The surface our binder covers is a short loop on a bacterial mitomycin resistance protein, together with the helices around it. The loop offers glycine, alanine, proline and histidine, and charged side chains lie around its edges.

Here is the target: MRRLRDLRSVGPATVRDLARLGIHDVDALARHEATALYERLGQLDGAPHDPCVLDVLRCAVAQAQDPALPAVQRDWFWWSRLRKSGKP

And here is the nanobody we start from: QWQLVESGGGLVQAGGSLRLSCTASGRTLRDYNIGWYRQTAGNEREWVAFIFSDGFLAYADSVKGRFTISRDNAKNTVYLQMNSLKPEDTAVYYCARVEQLRGSRRYRFYWGQGTPVTVSS

Folding the sequences together gives this model.
Amino acid sequence: MRRLRDLRSVGPATVRDLARLGIHDVDALARHEATALYERLGQLDGAPHDPCVLDVLRCAVAQAQDPALPAVQRDWFWWSRLRKSGKP
Amino acid sequence: QWQLVESGGGLVQAGGSLRLSCTASGRTLRDYNIGWYRQTAGNEREWVAFIFSDGFLAYADSVKGRFTISRDNAKNTVYLQMNSLKPEDTAVYYCARVEQLRGSRRYRFYWGQGTPVTVSS
């Protein structure tokens, strides 16, 4: 059974951010959209966060939804490059 | 020191469009994170659109697809193009330079004076 901290690219800061959003486990995370989580964090904190936060959240949600996610996609850097290239 | 001045607000019918402008004097905006916020009576200001210094754009879900933020460095101006306006978009709109305090999730804001927008049905 996977815990949030078992997800790659998900560190203590991300776990705290998810907890502030009411998300405490992988099954709950899998039911959310990363862009929506990013927006909610920005609204809580009064400004949108650096876009690398979005990259980490996309990485985390993808892992939560697919336990067999390819290893390269479990690195938040892959999502950062995807965003910077203009591809979804 | 710098001053941010908003303009372009007014009264518009639902479905209409407005373009807000945020112009800085004395300093260039291109190196800074600039956001548009809005405030209704009795509520806190809420973030609606944001342009980061590197060009990344962020939008609140309530305005995605209808609002577009952009920057014209030659005019030292940040714009908010508001299309398909709804009565719930009625608010005072503020632009702000927003600086994240290092090592925290806290922000420092340098606000403009605001420009009111009323969307009638």

Residues are numbered sequentially along each chain, with no antibody scheme. Nothing here is measured: the structures are predicted, and each edit's effect is inferred from how the modelled interface scores. Every step makes one edit to the current lead, meaning the best design so far.

We begin in the binder's CDR2 with F50I. Phe50 rests against Ala47 and Pro48 in the target's loop. The edit is predicted to impair binding severely, and the binder can no longer be placed with confidence. A likely reason is that a short, branched isoleucine cannot reproduce the flat face of a ring.

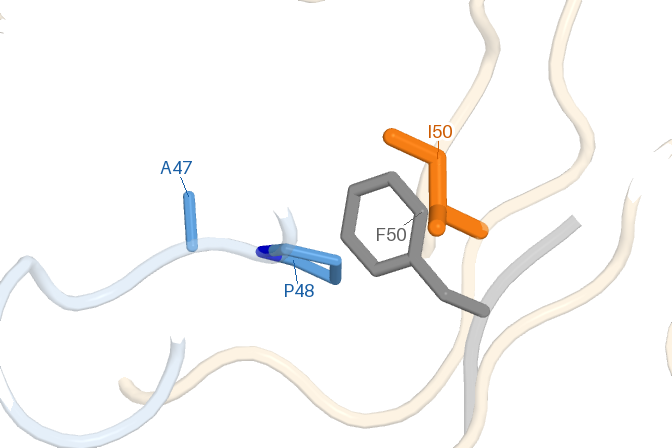
F50I, with the old side chain in gray, the new one in orange, and target residues Ala47 and Pro48 in blue. Throughout, dashed lines are the polar contacts of just the one model drawn; some don't hold up in repeat predictions, and the text doesn't count them.

Next, F50M puts a flexible chain where that same ring meets the target's Ala47 and Pro48. This design is predicted to bind more weakly. Met50 keeps Pro48 but loses Ala47, and the binder's Trp47 gives up its contact with target Glu39 and its backbone hydrogen bond to target Gln43. A new salt bridge from binder Asp54 to target Arg83 apparently does not make up for the looser fit.

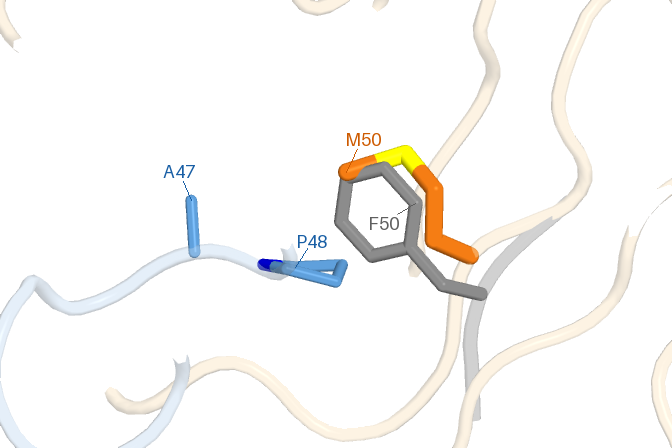
F50M beside the target's Ala47 and Pro48.

F52Y adds a hydroxyl to a CDR2 ring that lies along the target's Pro48, His49, Asp50 and Pro51. The result is a large predicted loss, with no reliable pose to inspect. Perhaps the tip of the ring has no room for an extra oxygen, or no hydrogen-bonding partner for it.

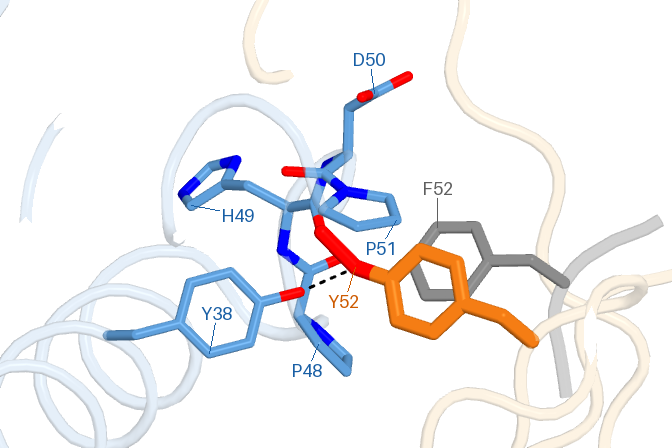
F52Y among target residues Tyr38, Pro48, His49, Asp50 and Pro51.

With F50S, a small polar side chain replaces the ring over the target's Ala47 and Pro48. This is predicted to weaken binding, though less than isoleucine does, and the binder's placement is uncertain. Serine is probably too small to cover that patch.

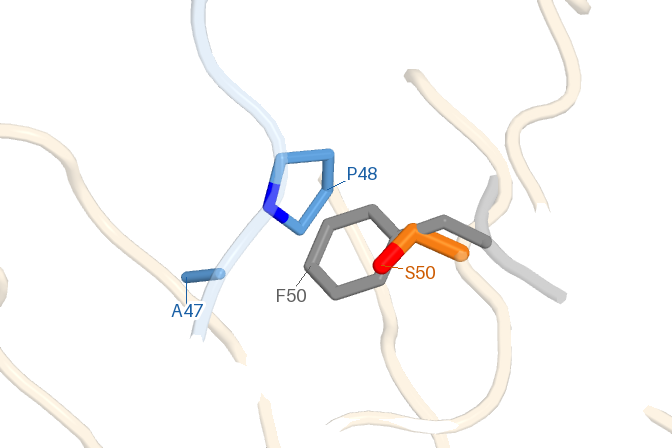
F50S shown with Ala47 and Pro48 of the target.

Further along CDR2, F56W enlarges a ring that touches the target's Tyr38, Pro51, Leu54 and Arg83. The design is inferior by the score. Trp56 retains only Pro51 and Arg83, and binder Trp47 comes away from target Glu39. The bigger ring seems to fit this site less closely, so added bulk need not mean added contact.

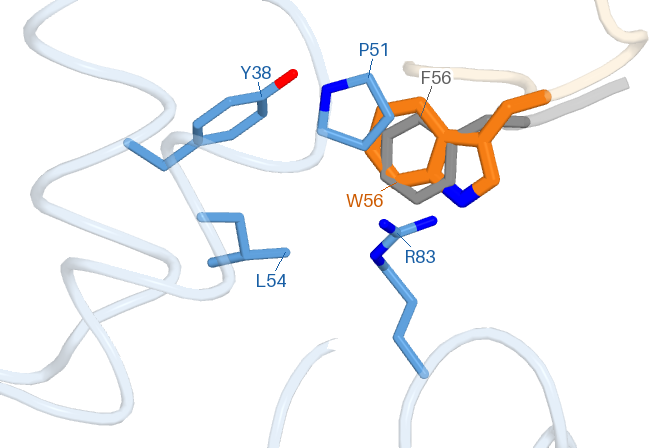
F56W with the target's Tyr38, Pro51, Leu54 and Arg83.

Now we move to CDR3 for F109M, where the phenylalanine only grazes the target's Gly46. We get a predicted loss. Met109 makes no lasting contact, and binder Trp47 loses its packing against target Glu39 and its backbone hydrogen bond to target Gln43. A ring at this position may help hold the neighbouring interface in place.

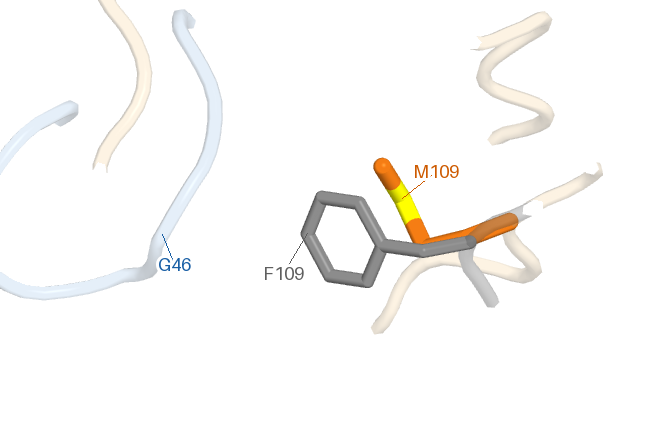
F109M near target residue Gly46.

Also in CDR3, Tyr107 leans on the target's Asp45 and Ala47 and hydrogen-bonds to its His49. The edit Y107V is predicted to impair binding, and it yields no trustworthy arrangement of the complex. Valine has neither the reach nor the hydroxyl of tyrosine, and either could matter.

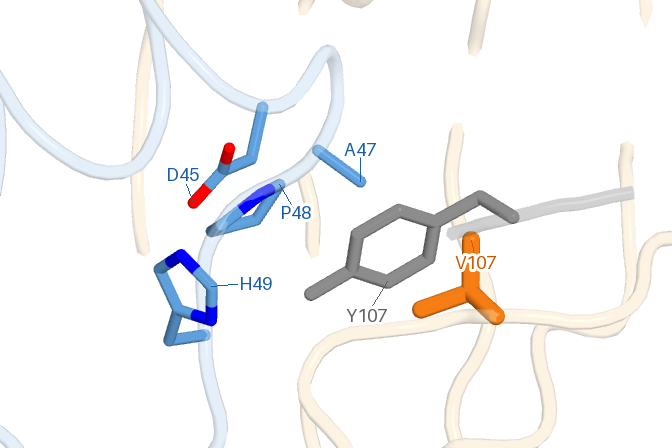
Y107V alongside the target's Asp45, Ala47, Pro48 and His49.

F50L offers leucine in place of the phenylalanine that covers target Ala47 and Pro48. The binder is predicted to bind much more weakly, and its position is unresolved. Leucine is thoroughly hydrophobic, so shape appears to count here: every replacement falls short of the ring, and the two branched ones fall furthest.

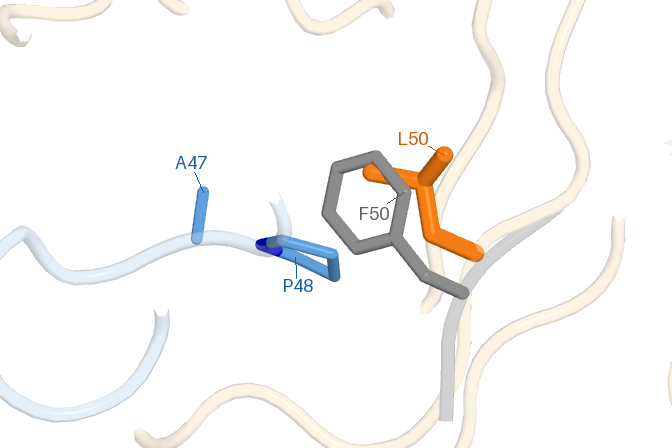
F50L next to Ala47 and Pro48 on the target.

The target's Pro48 also touches the methyl group of Ala58 in CDR2, and A58L makes that side chain larger. The predicted loss is large, and no dependable pose emerges. Presumably alanine already fills the available space, and leucine crowds the proline.

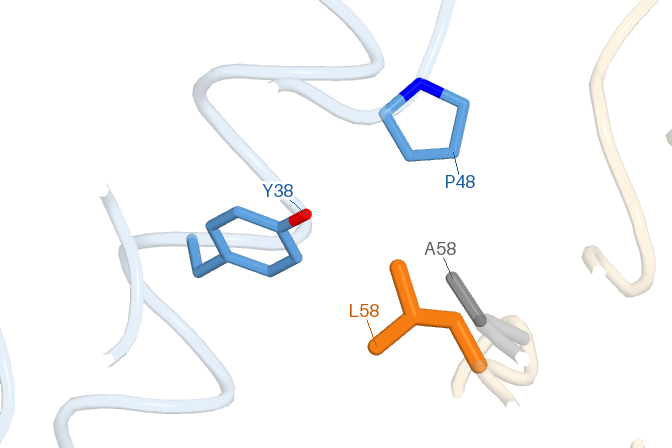
A58L with target residues Tyr38 and Pro48.

In F56M, methionine takes over from the ring that contacts the target's Tyr38, Pro51, Leu54 and Arg83. The edit is predicted to weaken binding. The complex is too uncertain for us to read new contacts, but a flexible chain may support this patch less well than a rigid ring.

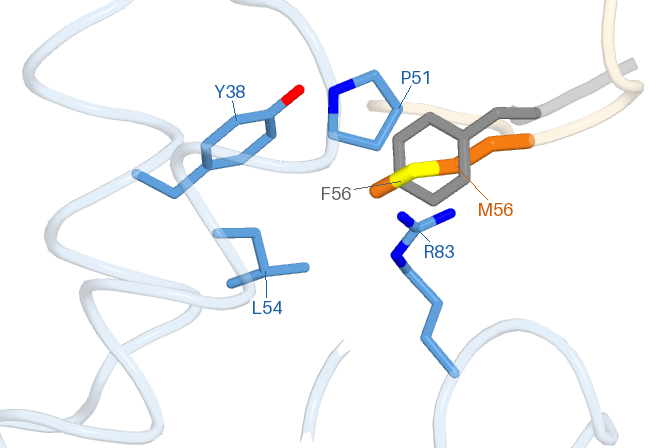
F56M amid the target's Tyr38, Pro51, Leu54 and Arg83.

D54S removes a negative charge from CDR2, at a residue with no consistent contact with the target. This design is predicted to bind far more tightly than the starting sequence, and it becomes the current lead. Ser54 makes no consistent contact either, so the contacts do not explain the gain. The shape of CDR2 or longer-range electrostatics could be involved. We carry D54S forward.

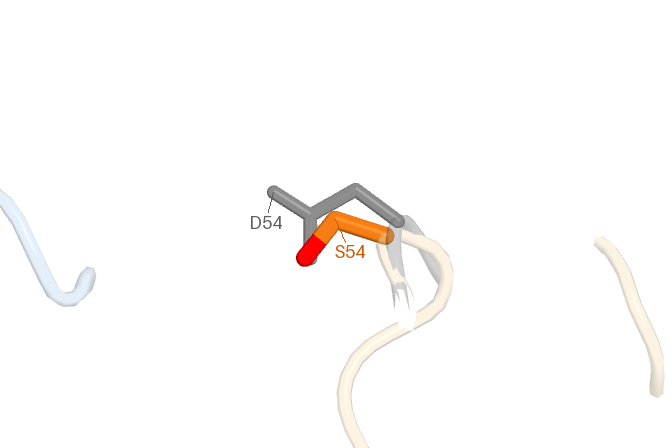
D54S on the binder, with no target residue near enough to draw.

On this background, R105E reverses a charge in CDR3. Arg105 forms a salt bridge with the target's Asp17 and touches its His49, while sitting near its positively charged Arg20. Against the current lead, the edit is a predicted loss. Glu105 pairs with target Arg20 but now faces the like charges of target Asp17 and Asp45, and binder Tyr107 loses both its hydrogen bond and its packing with His49. Those costs probably outweigh the new bridge.

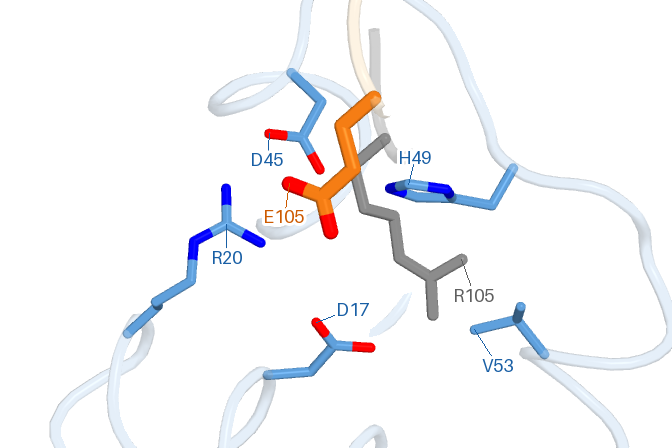
R105E with target residues Asp17, Arg20, Asp45, His49 and Val53.

R105H substitutes a shorter, mostly neutral ring for the arginine that reaches target Asp17 and His49. It is inferior by the score. His105 still touches His49, but the salt bridge is gone, and binder Tyr107 stops packing against that histidine. Easing the repulsion from target Arg20 seems to be worth less than what arginine provides.

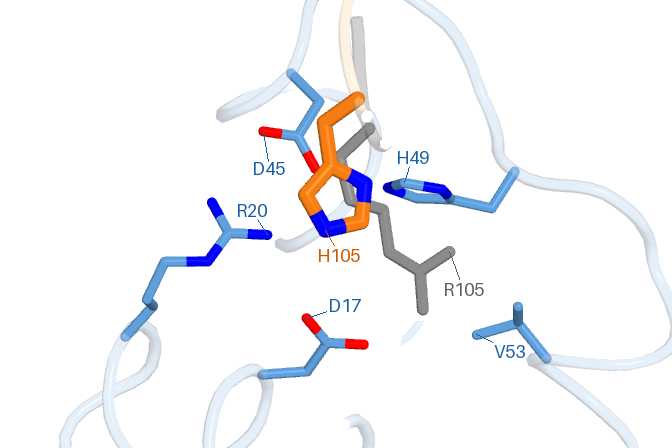
R105H and the target's Asp17, Arg20, Asp45, His49 and Val53.

One residue earlier, S104T adds a methyl group to a CDR3 serine that has no stable contact with the target. Predicted binding is essentially unchanged, and the current lead keeps its serine. Thr104 does not engage the target either, which is probably why the edit matters so little.

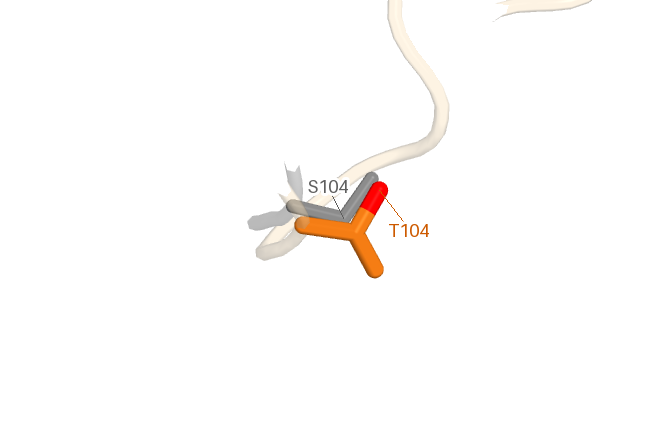
S104T on the binder, with no target residue within drawing range.

F56Y puts a hydroxyl on Phe56, which in the current lead touches the target's Tyr38, Pro51 and Arg83. The two designs are about level by the score, so phenylalanine stays. Tyr56 holds Pro51 and Arg83 but loses Tyr38, and binder Trp47 loses its backbone hydrogen bond to target Gln43. Tryptophan keeps the same partners yet fares worse, which suggests that ring size matters more here than the Tyr38 contact.

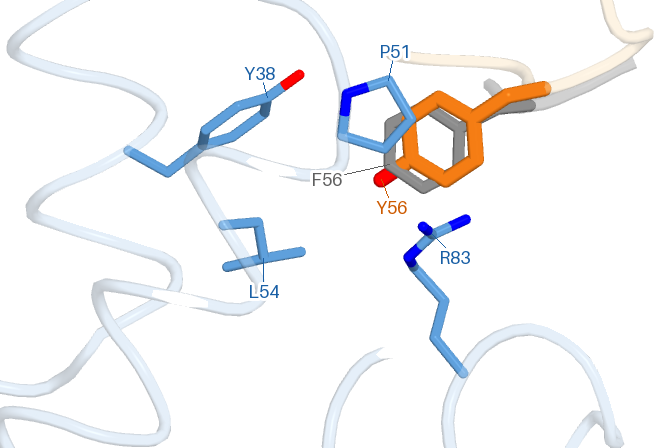
F56Y beside target residues Tyr38, Pro51, Leu54 and Arg83.

R105P exchanges the arginine that bridges to target Asp17 and rests on target His49 for a proline. The binder is predicted to bind more weakly. Pro105 has no persistent contact, and binder Tyr107 again loses its packing on His49. The missing bridge to Asp17 is a likely cause, and proline may also constrain the CDR3 backbone.

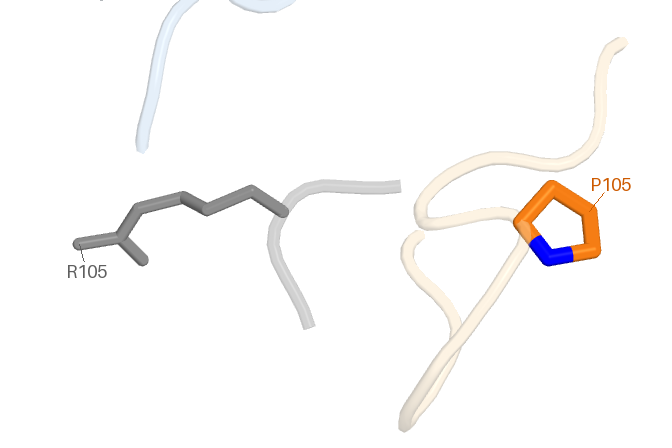
R105P, with the old binder laid onto the new pose and no target residue close enough to show.

With F109H, a polar ring replaces the phenylalanine that just brushes the target's Gly46. This edit is predicted to improve binding, and it joins D54S in the current lead. His109 packs against Gly46 and hydrogen-bonds to its backbone. Elsewhere, binder Asp61 gains a backbone hydrogen bond to target Glu39, and binder Tyr107 settles against target Asp45. Histidine plausibly suits this spot because it combines a ring, which methionine lacks, with a partner for the glycine's exposed backbone.

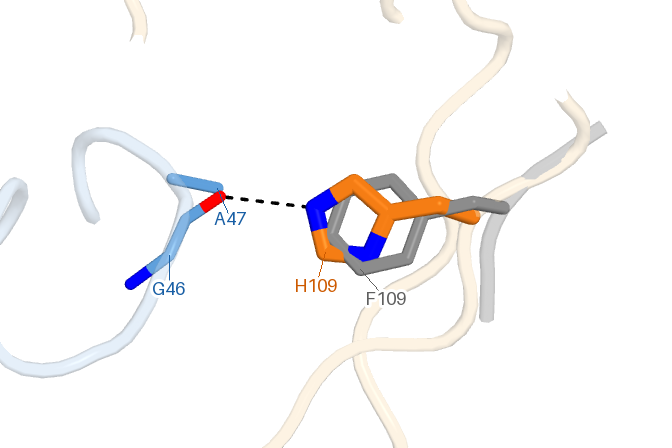
F109H next to the target's Gly46 and Ala47.

So the best design overall carries D54S and F109H. It is predicted to bind far more tightly than the starting nanobody, and its interface is modelled with confidence.

Here is its sequence: QWQLVESGGGLVQAGGSLRLSCTASGRTLRDYNIGWYRQTAGNEREWVAFIFSSGFLAYADSVKGRFTISRDNAKNTVYLQMNSLKPEDTAVYYCARVEQLRGSRRYRHYWGQGTPVTVSS

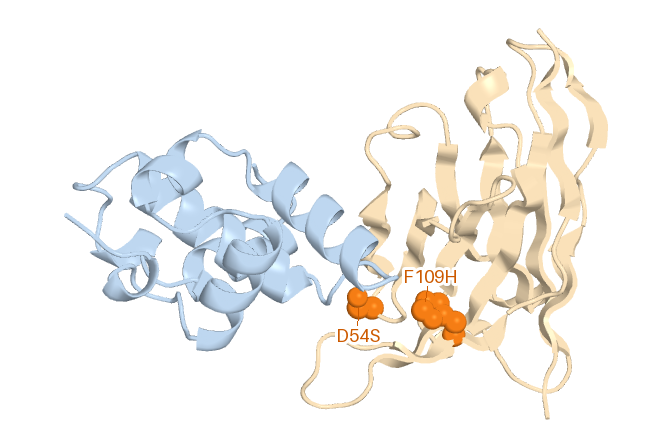
The whole final complex, with the target in pale blue, the binder in pale orange, and the side chains from D54S and F109H as orange spheres.

What, then, does this target want? The predictions favor a close nonpolar fit around its Pro48 and Pro51. On the binder, that means phenylalanine at 50 and 52, a small alanine at 58, and a single six-membered ring, phenylalanine or tyrosine, at 56. The framework contributes too, with Tyr37 hydrogen-bonding to the backbone of target Gly46 and Trp47 lying across the helix and loop, though no edit tests either.

Around that core, the predictions favor specific polar partners from CDR3: Arg105 for the target's Asp17, Tyr107 for its His49, and His109 for the backbone of its Gly46. They also strongly prefer serine to aspartate at binder position 54, for reasons the contacts leave open.

They argue against giving up the binder's rings at 50, 56, 107 or 109, enlarging 56 to tryptophan, or trading Arg105 for glutamate, histidine or proline. The steepest predicted losses all lie next to the target's Pro48, and come from a branched aliphatic chain at binder position 50, a hydroxyl at 52, or extra bulk at 58.